# Antibody Fv designs against a Streptomyces acyl carrier protein

Target, acyl carrier protein from Streptomyces: MSEITVTTGSQTLDKEELRLLVADILDLDPAEVTDEAHFVDDLDVDSLMALEIAVRLEREYEVKLAEPELASVTSLQSTHALLQDKLQEKA

Starting Fv, numbered sequentially along each chain: VH: EVQLVESGGGLIQPGGSLRLSCAASGFIVSYKVMSWVRQAPGKGLEWVSVIYLTGATKYADSVKGRFTISRDNSKNTLYLQMSSLRAEDTAVYYCARERNFYFDYWGQGTMVTVSS VL: DIQMTQSPFTLSASVGDRVTITCRASQSISNFLNWYQQKPGKAPKLLIYAATTLQSGVPSRFSGSESGTDFTLTISSLQPEDFATYYCQQSDSYPYTFGQGTKVEIK

All structures and binding calls here came from prediction rather than measurement.

## Heavy-chain loops facing the target helices

The first design carried heavy Lys32Asn, replacing a CDR-H1 lysine that formed a salt bridge with target Asp24. In this binder, the mutation was predicted to reduce binding sharply. The complex could no longer be placed with confidence, probably because a short, neutral amide could not replace the charge pair.

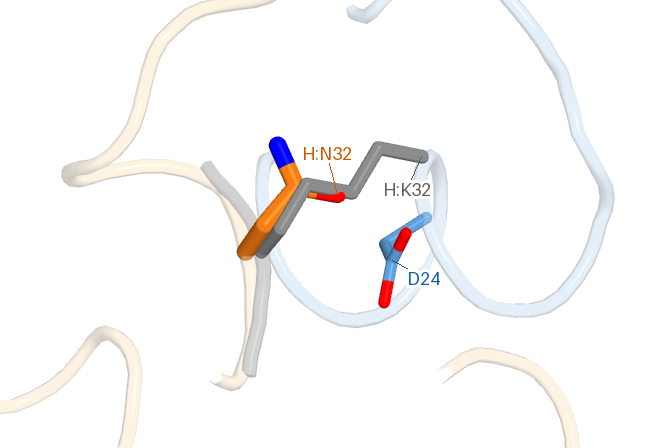
Heavy Lys32Asn overlaid on the parent pose near Asp24, with the old side chain in gray, the new one in orange and the target in blue. In every panel, a dashed line is a polar contact in that particular model; the text follows the consensus of the predictions, so the two can differ.

Next door, heavy Tyr31Arg replaced a ring that rested against target Leu20. As for this mutation, the binder ended up with better predicted binding, and it became the parent sequence. Arg31 only grazed target Leu20 and Asp24, so direct contacts did not explain the gain. Added positive charge near an acidic surface may have helped.

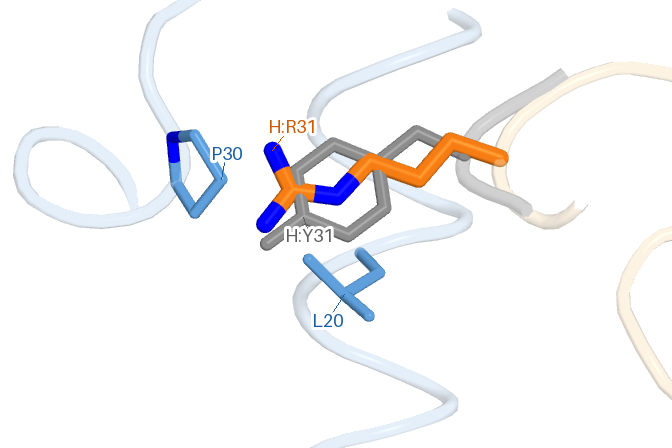
Heavy Tyr31Arg with target Leu20 and Pro30.

Heavy Phe101Trp enlarged a CDR-H3 ring that lay against Glu52, Val55 and Arg59 on a target helix. The computed call was much worse. No reliable pose emerged, suggesting that the indole was too large for the space the phenyl ring had filled.

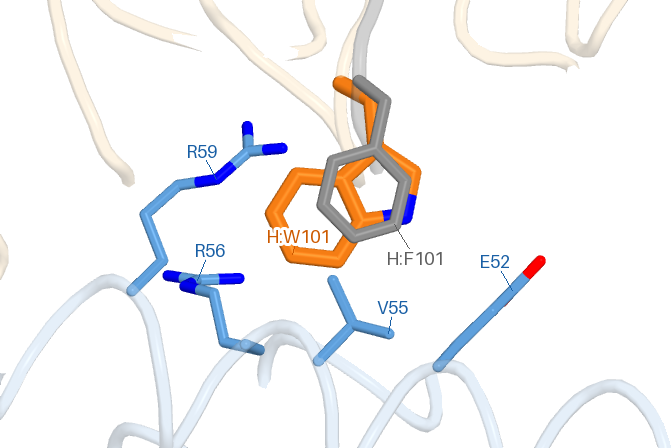
Heavy Phe101Trp with target Glu52, Val55, Arg56 and Arg59.

In CDR-H2, heavy Tyr52Arg replaced a tyrosine packed against target Arg59 and Glu60. The mutation was predicted to weaken binding greatly, and the binder's placement became uncertain. Although Glu60 offered a possible partner, the new charge may have been repelled by target Arg56 and Arg59.

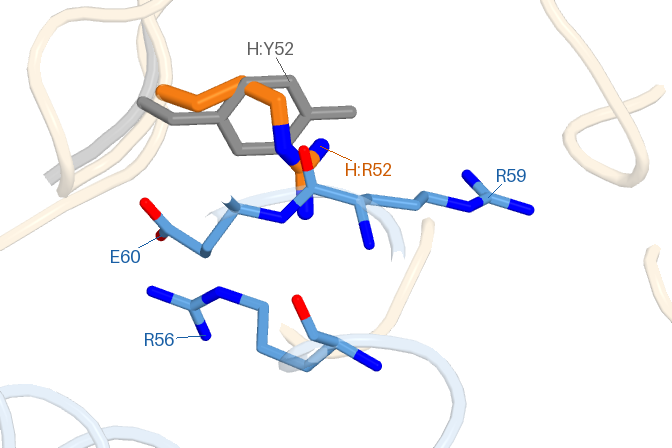
Heavy Tyr52Arg overlaid on the parent pose, with target Arg56, Arg59 and Glu60.

Heavy Arg99Ile removed a CDR-H3 arginine that hydrogen-bonded to the backbone of target Asp24 and lay against Asp27 in the following loop. The binder ended up far worse in the prediction. Ile99 kept no consistent contact with the target, and a branched hydrocarbon was probably a poor match for this acidic patch.

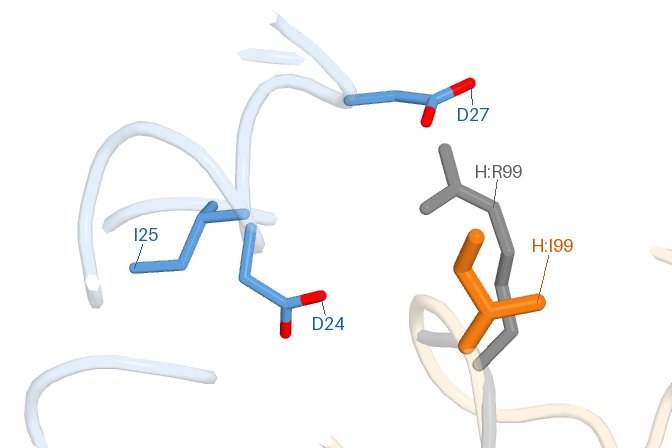
Heavy Arg99Ile with target Asp24, Ile25 and Asp27.

Heavy Lys32Glu reversed the charge of the lysine that packed against target Asp24 and formed a salt bridge with it. The predicted call was far worse. As with asparagine, no dependable pose was found. Both results pointed to a need for the positive charge, and glutamate probably added repulsion.

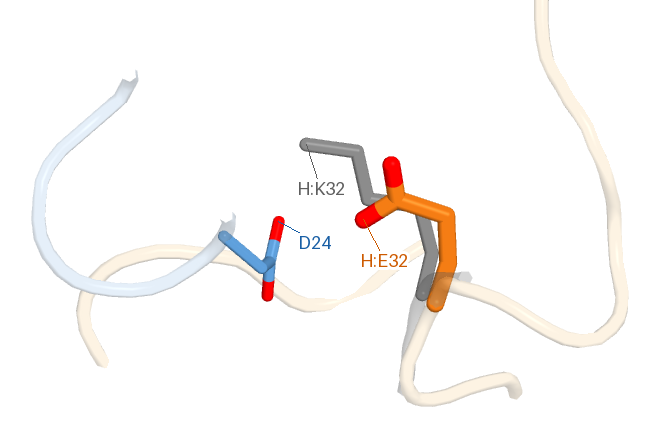
Heavy Lys32Glu overlaid on the parent pose, with target Asp24.

## CDR-H2 and the helix end at Arg59

Heavy Lys58Tyr replaced a lysine that had paired with target Glu62 in the starting design but only brushed it in the parent sequence. In this binder, the mutation boosted predicted binding and was carried forward. Tyr58 packed against target Arg59 and hydrogen-bonded to its backbone. Heavy Tyr52 also gained packing with target Arg56 and a hydrogen bond to Arg59, while heavy Ala56 met Glu62. A marginal charge contact had apparently been traded for a closer fit around the helix end.

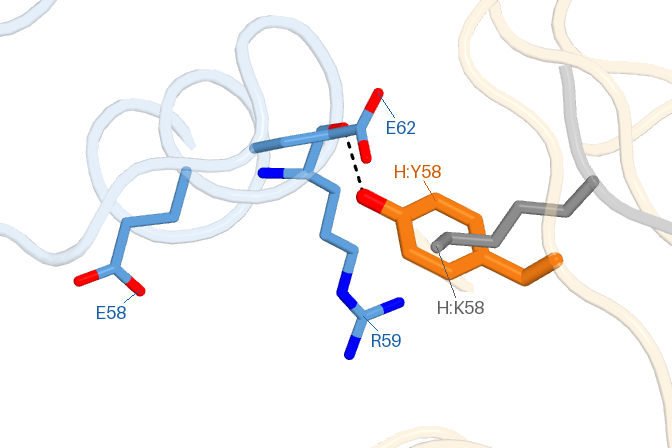
Heavy Lys58Tyr with target Glu58, Arg59 and Glu62.

Heavy Ala56Tyr put a large ring in place of the methyl group touching target Glu62. With this mutation, the binder was expected to bind much worse. Tyr56 still contacted Glu62, but heavy Tyr52 lost its packing with target Arg56 and its hydrogen bond to Arg59, and heavy Tyr58 no longer packed on Arg59. The added bulk probably pushed the loop out of its close fit.

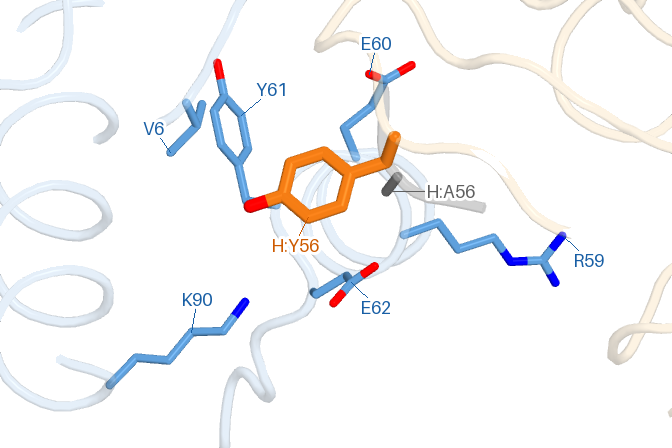
Heavy Ala56Tyr with target residues including Arg59, Glu60, Tyr61 and Glu62.

Heavy Tyr52Phe removed the hydroxyl from a tyrosine that contacted target Arg56, Arg59 and Glu60 and hydrogen-bonded to Arg59. The computed call was worse. Phe52 kept the packing but lost the hydrogen bond, which suggested that a ring this large needed a polar tip to sit favorably among these charged residues.

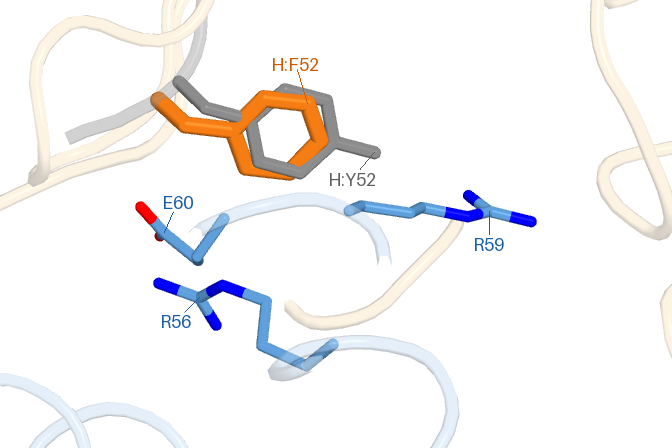
Heavy Tyr52Phe with target Arg56, Arg59 and Glu60.

Heavy Tyr58Leu replaced the ring that lay against target Arg59 and bonded to its backbone. The mutation was predicted to reduce binding severely. The pose shifted, leaving Leu58 against Ser2, Glu3 and Ile4 at the target's N-terminus. Heavy Tyr52 lost its contact with target Arg56 and its bond to Arg59, and heavy Thr54 lost its bond to the Glu60 backbone. Leucine, lacking both the flat face and the hydroxyl, seemed unable to hold the loop in place.

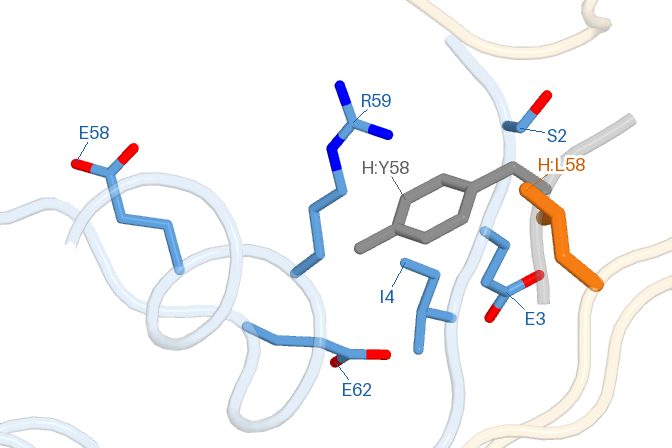
Heavy Tyr58Leu with target Ser2, Glu3, Ile4, Glu58, Arg59 and Glu62.

## Light and heavy CDRs around Arg59 and Asp24

In CDR-L3, light Ser91Phe changed a residue whose backbone hydrogen-bonded to target Arg59. The binder ended up with about the same predicted binding, and the mutation was not kept. Phe91 made the same main-chain bond, which probably explained the tolerance. Heavy Tyr52 lost its hydrogen bond to Arg59 at no evident cost.

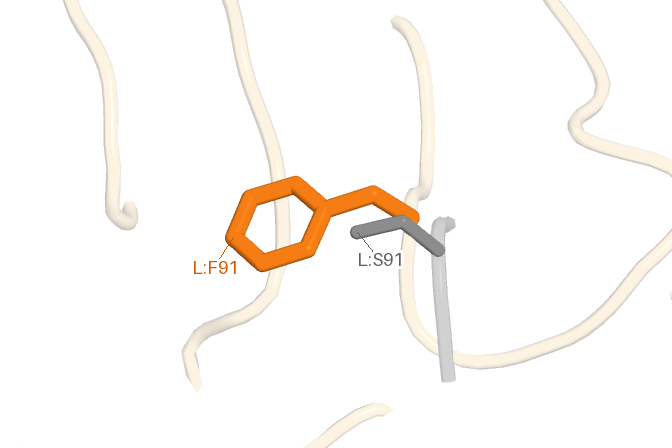
Light Ser91Phe, with no target residue close enough to be drawn.

Heavy Arg99Leu replaced the arginine that donated a hydrogen bond to the backbone of target Asp24. The predicted call was worse. Leu99 made only a glancing contact with Asp24. Like isoleucine, it offered neither charge nor a side-chain hydrogen-bond donor, the likely reason that both fell short.

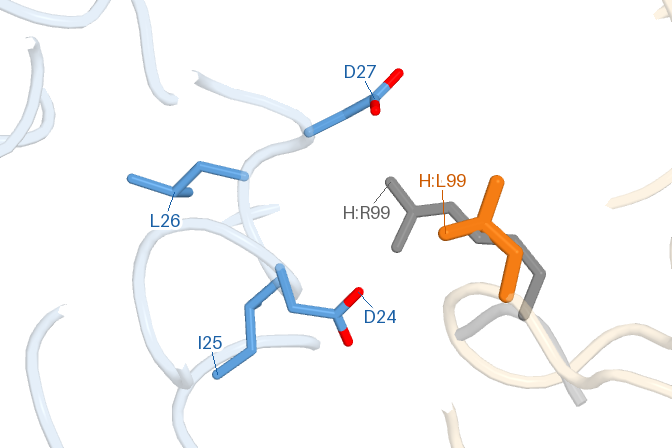
Heavy Arg99Leu with target Asp24, Ile25, Leu26 and Asp27.

Heavy Tyr52Val shortened the side chain that spanned target Arg56, Arg59 and Glu60 and hydrogen-bonded to Arg59. In this binder, the mutation improved predicted binding, and the design became the parent sequence. Val52 touched only Glu60, but heavy Asn100 gained a hydrogen bond to target Arg56, and light Phe32 came to rest on target Glu52. The tyrosine's hydrogen bond was therefore dispensable. Removing the ring may have let neighboring loops settle closer, whereas phenylalanine had kept the bulk without the bond.

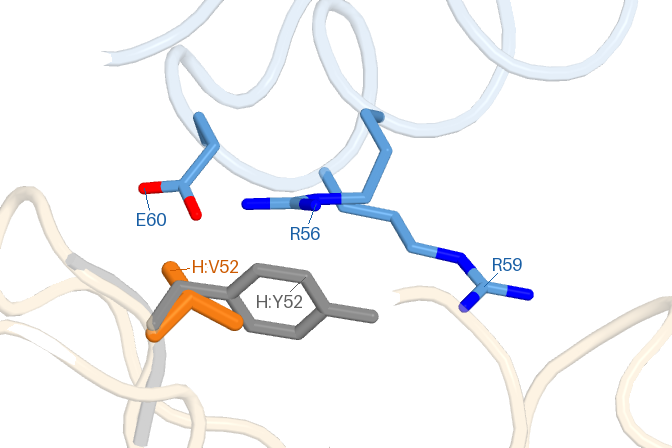
Heavy Tyr52Val with target Arg56, Arg59 and Glu60.

Light Ser93Gly removed a CDR-L3 side chain at a position that only skimmed target Arg59. The binder was expected to bind about as well as before, so the parent sequence stood. Gly93 stayed in marginal contact with Arg59, and heavy Leu53 picked up packing with target Leu21. The serine side chain appeared to contribute little.

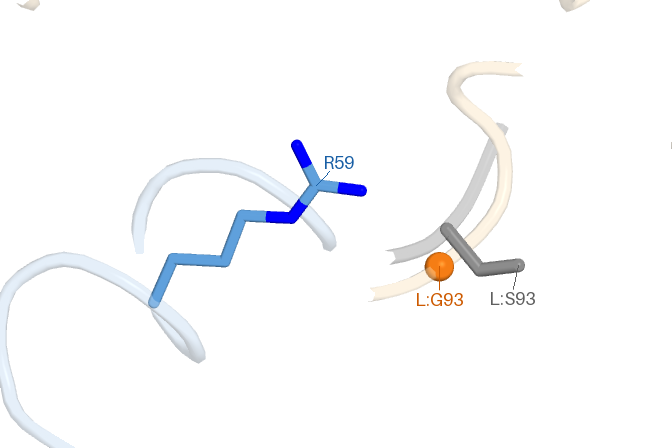
Light Ser93Gly with target Arg59.

## CDR-H3 and CDR-H1 along the Leu20–Asp27 stretch

Heavy Arg99Lys exchanged one basic residue for another, where the arginine now formed salt bridges with target Asp24 and Asp27. The computed call was no real difference, and arginine was retained. Lys99 had no persistent target contact, yet it avoided the losses seen with isoleucine and leucine. Positive charge near the patch may thus have mattered more than a particular salt bridge.

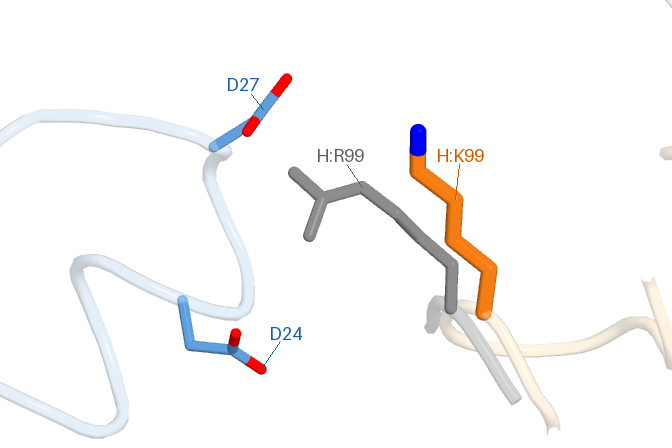
Heavy Arg99Lys with target Asp24 and Asp27.

Heavy Arg31Pro replaced an arginine that lightly touched target Leu20. The mutation was predicted to reduce binding. Pro31 just reached target Arg56, and light Phe32 gained contact with target Val55, but heavy Asn100 lost its hydrogen bond to Arg56. The loss of charge may have contributed, consistent with arginine's earlier advantage over tyrosine, and proline may also have constrained CDR-H1.

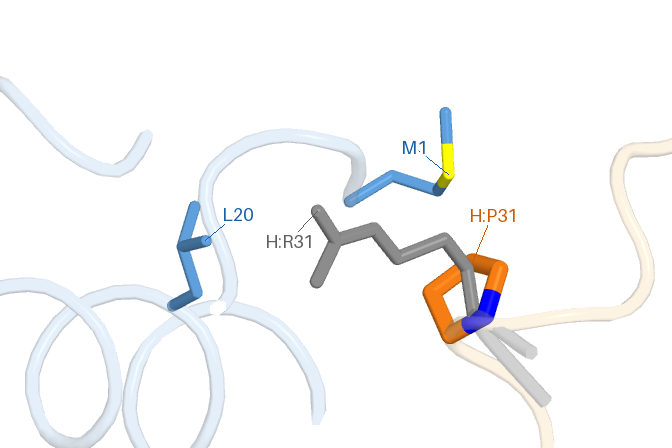
Heavy Arg31Pro with target Met1 and Leu20.

## The complete interface

The best design carried heavy Tyr31Arg + Lys58Tyr + Tyr52Val. It was predicted to bind far better than the starting Fv, with a confidently modelled interface.

Final sequence: VH: EVQLVESGGGLIQPGGSLRLSCAASGFIVSRKVMSWVRQAPGKGLEWVSVIVLTGATYYADSVKGRFTISRDNSKNTLYLQMSSLRAEDTAVYYCARERNFYFDYWGQGTMVTVSS VL: DIQMTQSPFTLSASVGDRVTITCRASQSISNFLNWYQQKPGKAPKLLIYAATTLQSGVPSRFSGSESGTDFTLTISSLQPEDFATYYCQQSDSYPYTFGQGTKVEIK

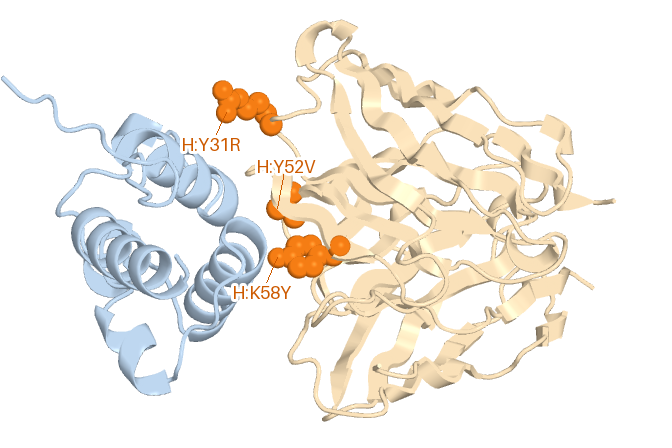
The final complex, with the target in pale blue, the binder in pale orange and the side chains that differ from the start as orange spheres.

At the target's acidic Asp24–Asp27 patch, the predictions favored positive charge: lysine at heavy 32, arginine or lysine at heavy 99 and, more peripherally, arginine at heavy 31. Every uncharged or acidic replacement of these basic residues lowered predicted binding.

On the helix bearing target Arg59, they favored phenylalanine at heavy 101, lying across Glu52, Val55, Arg56 and Arg59, and tyrosine at heavy 58, supplying both packing and a hydrogen bond. Arg59 was also held by light Tyr94 and Tyr96 and by the backbones of light Ser91 and Asp92, while the side chains at light 91 and 93 tolerated the changes tried. Heavy Leu53 and Thr54 bonded to target Glu60, heavy Asn100 bridged Ile25 and Arg56, and light Asn31 and Phe32 covered Leu48, Leu51 and Glu52, although none of these binder residues was varied.

Near target Glu60 and Glu62, the predictions favored small side chains, with valine at heavy 52 and alanine at heavy 56. They disfavored arginine or phenylalanine at heavy 52, tyrosine at heavy 56, leucine at heavy 58 and tryptophan at heavy 101.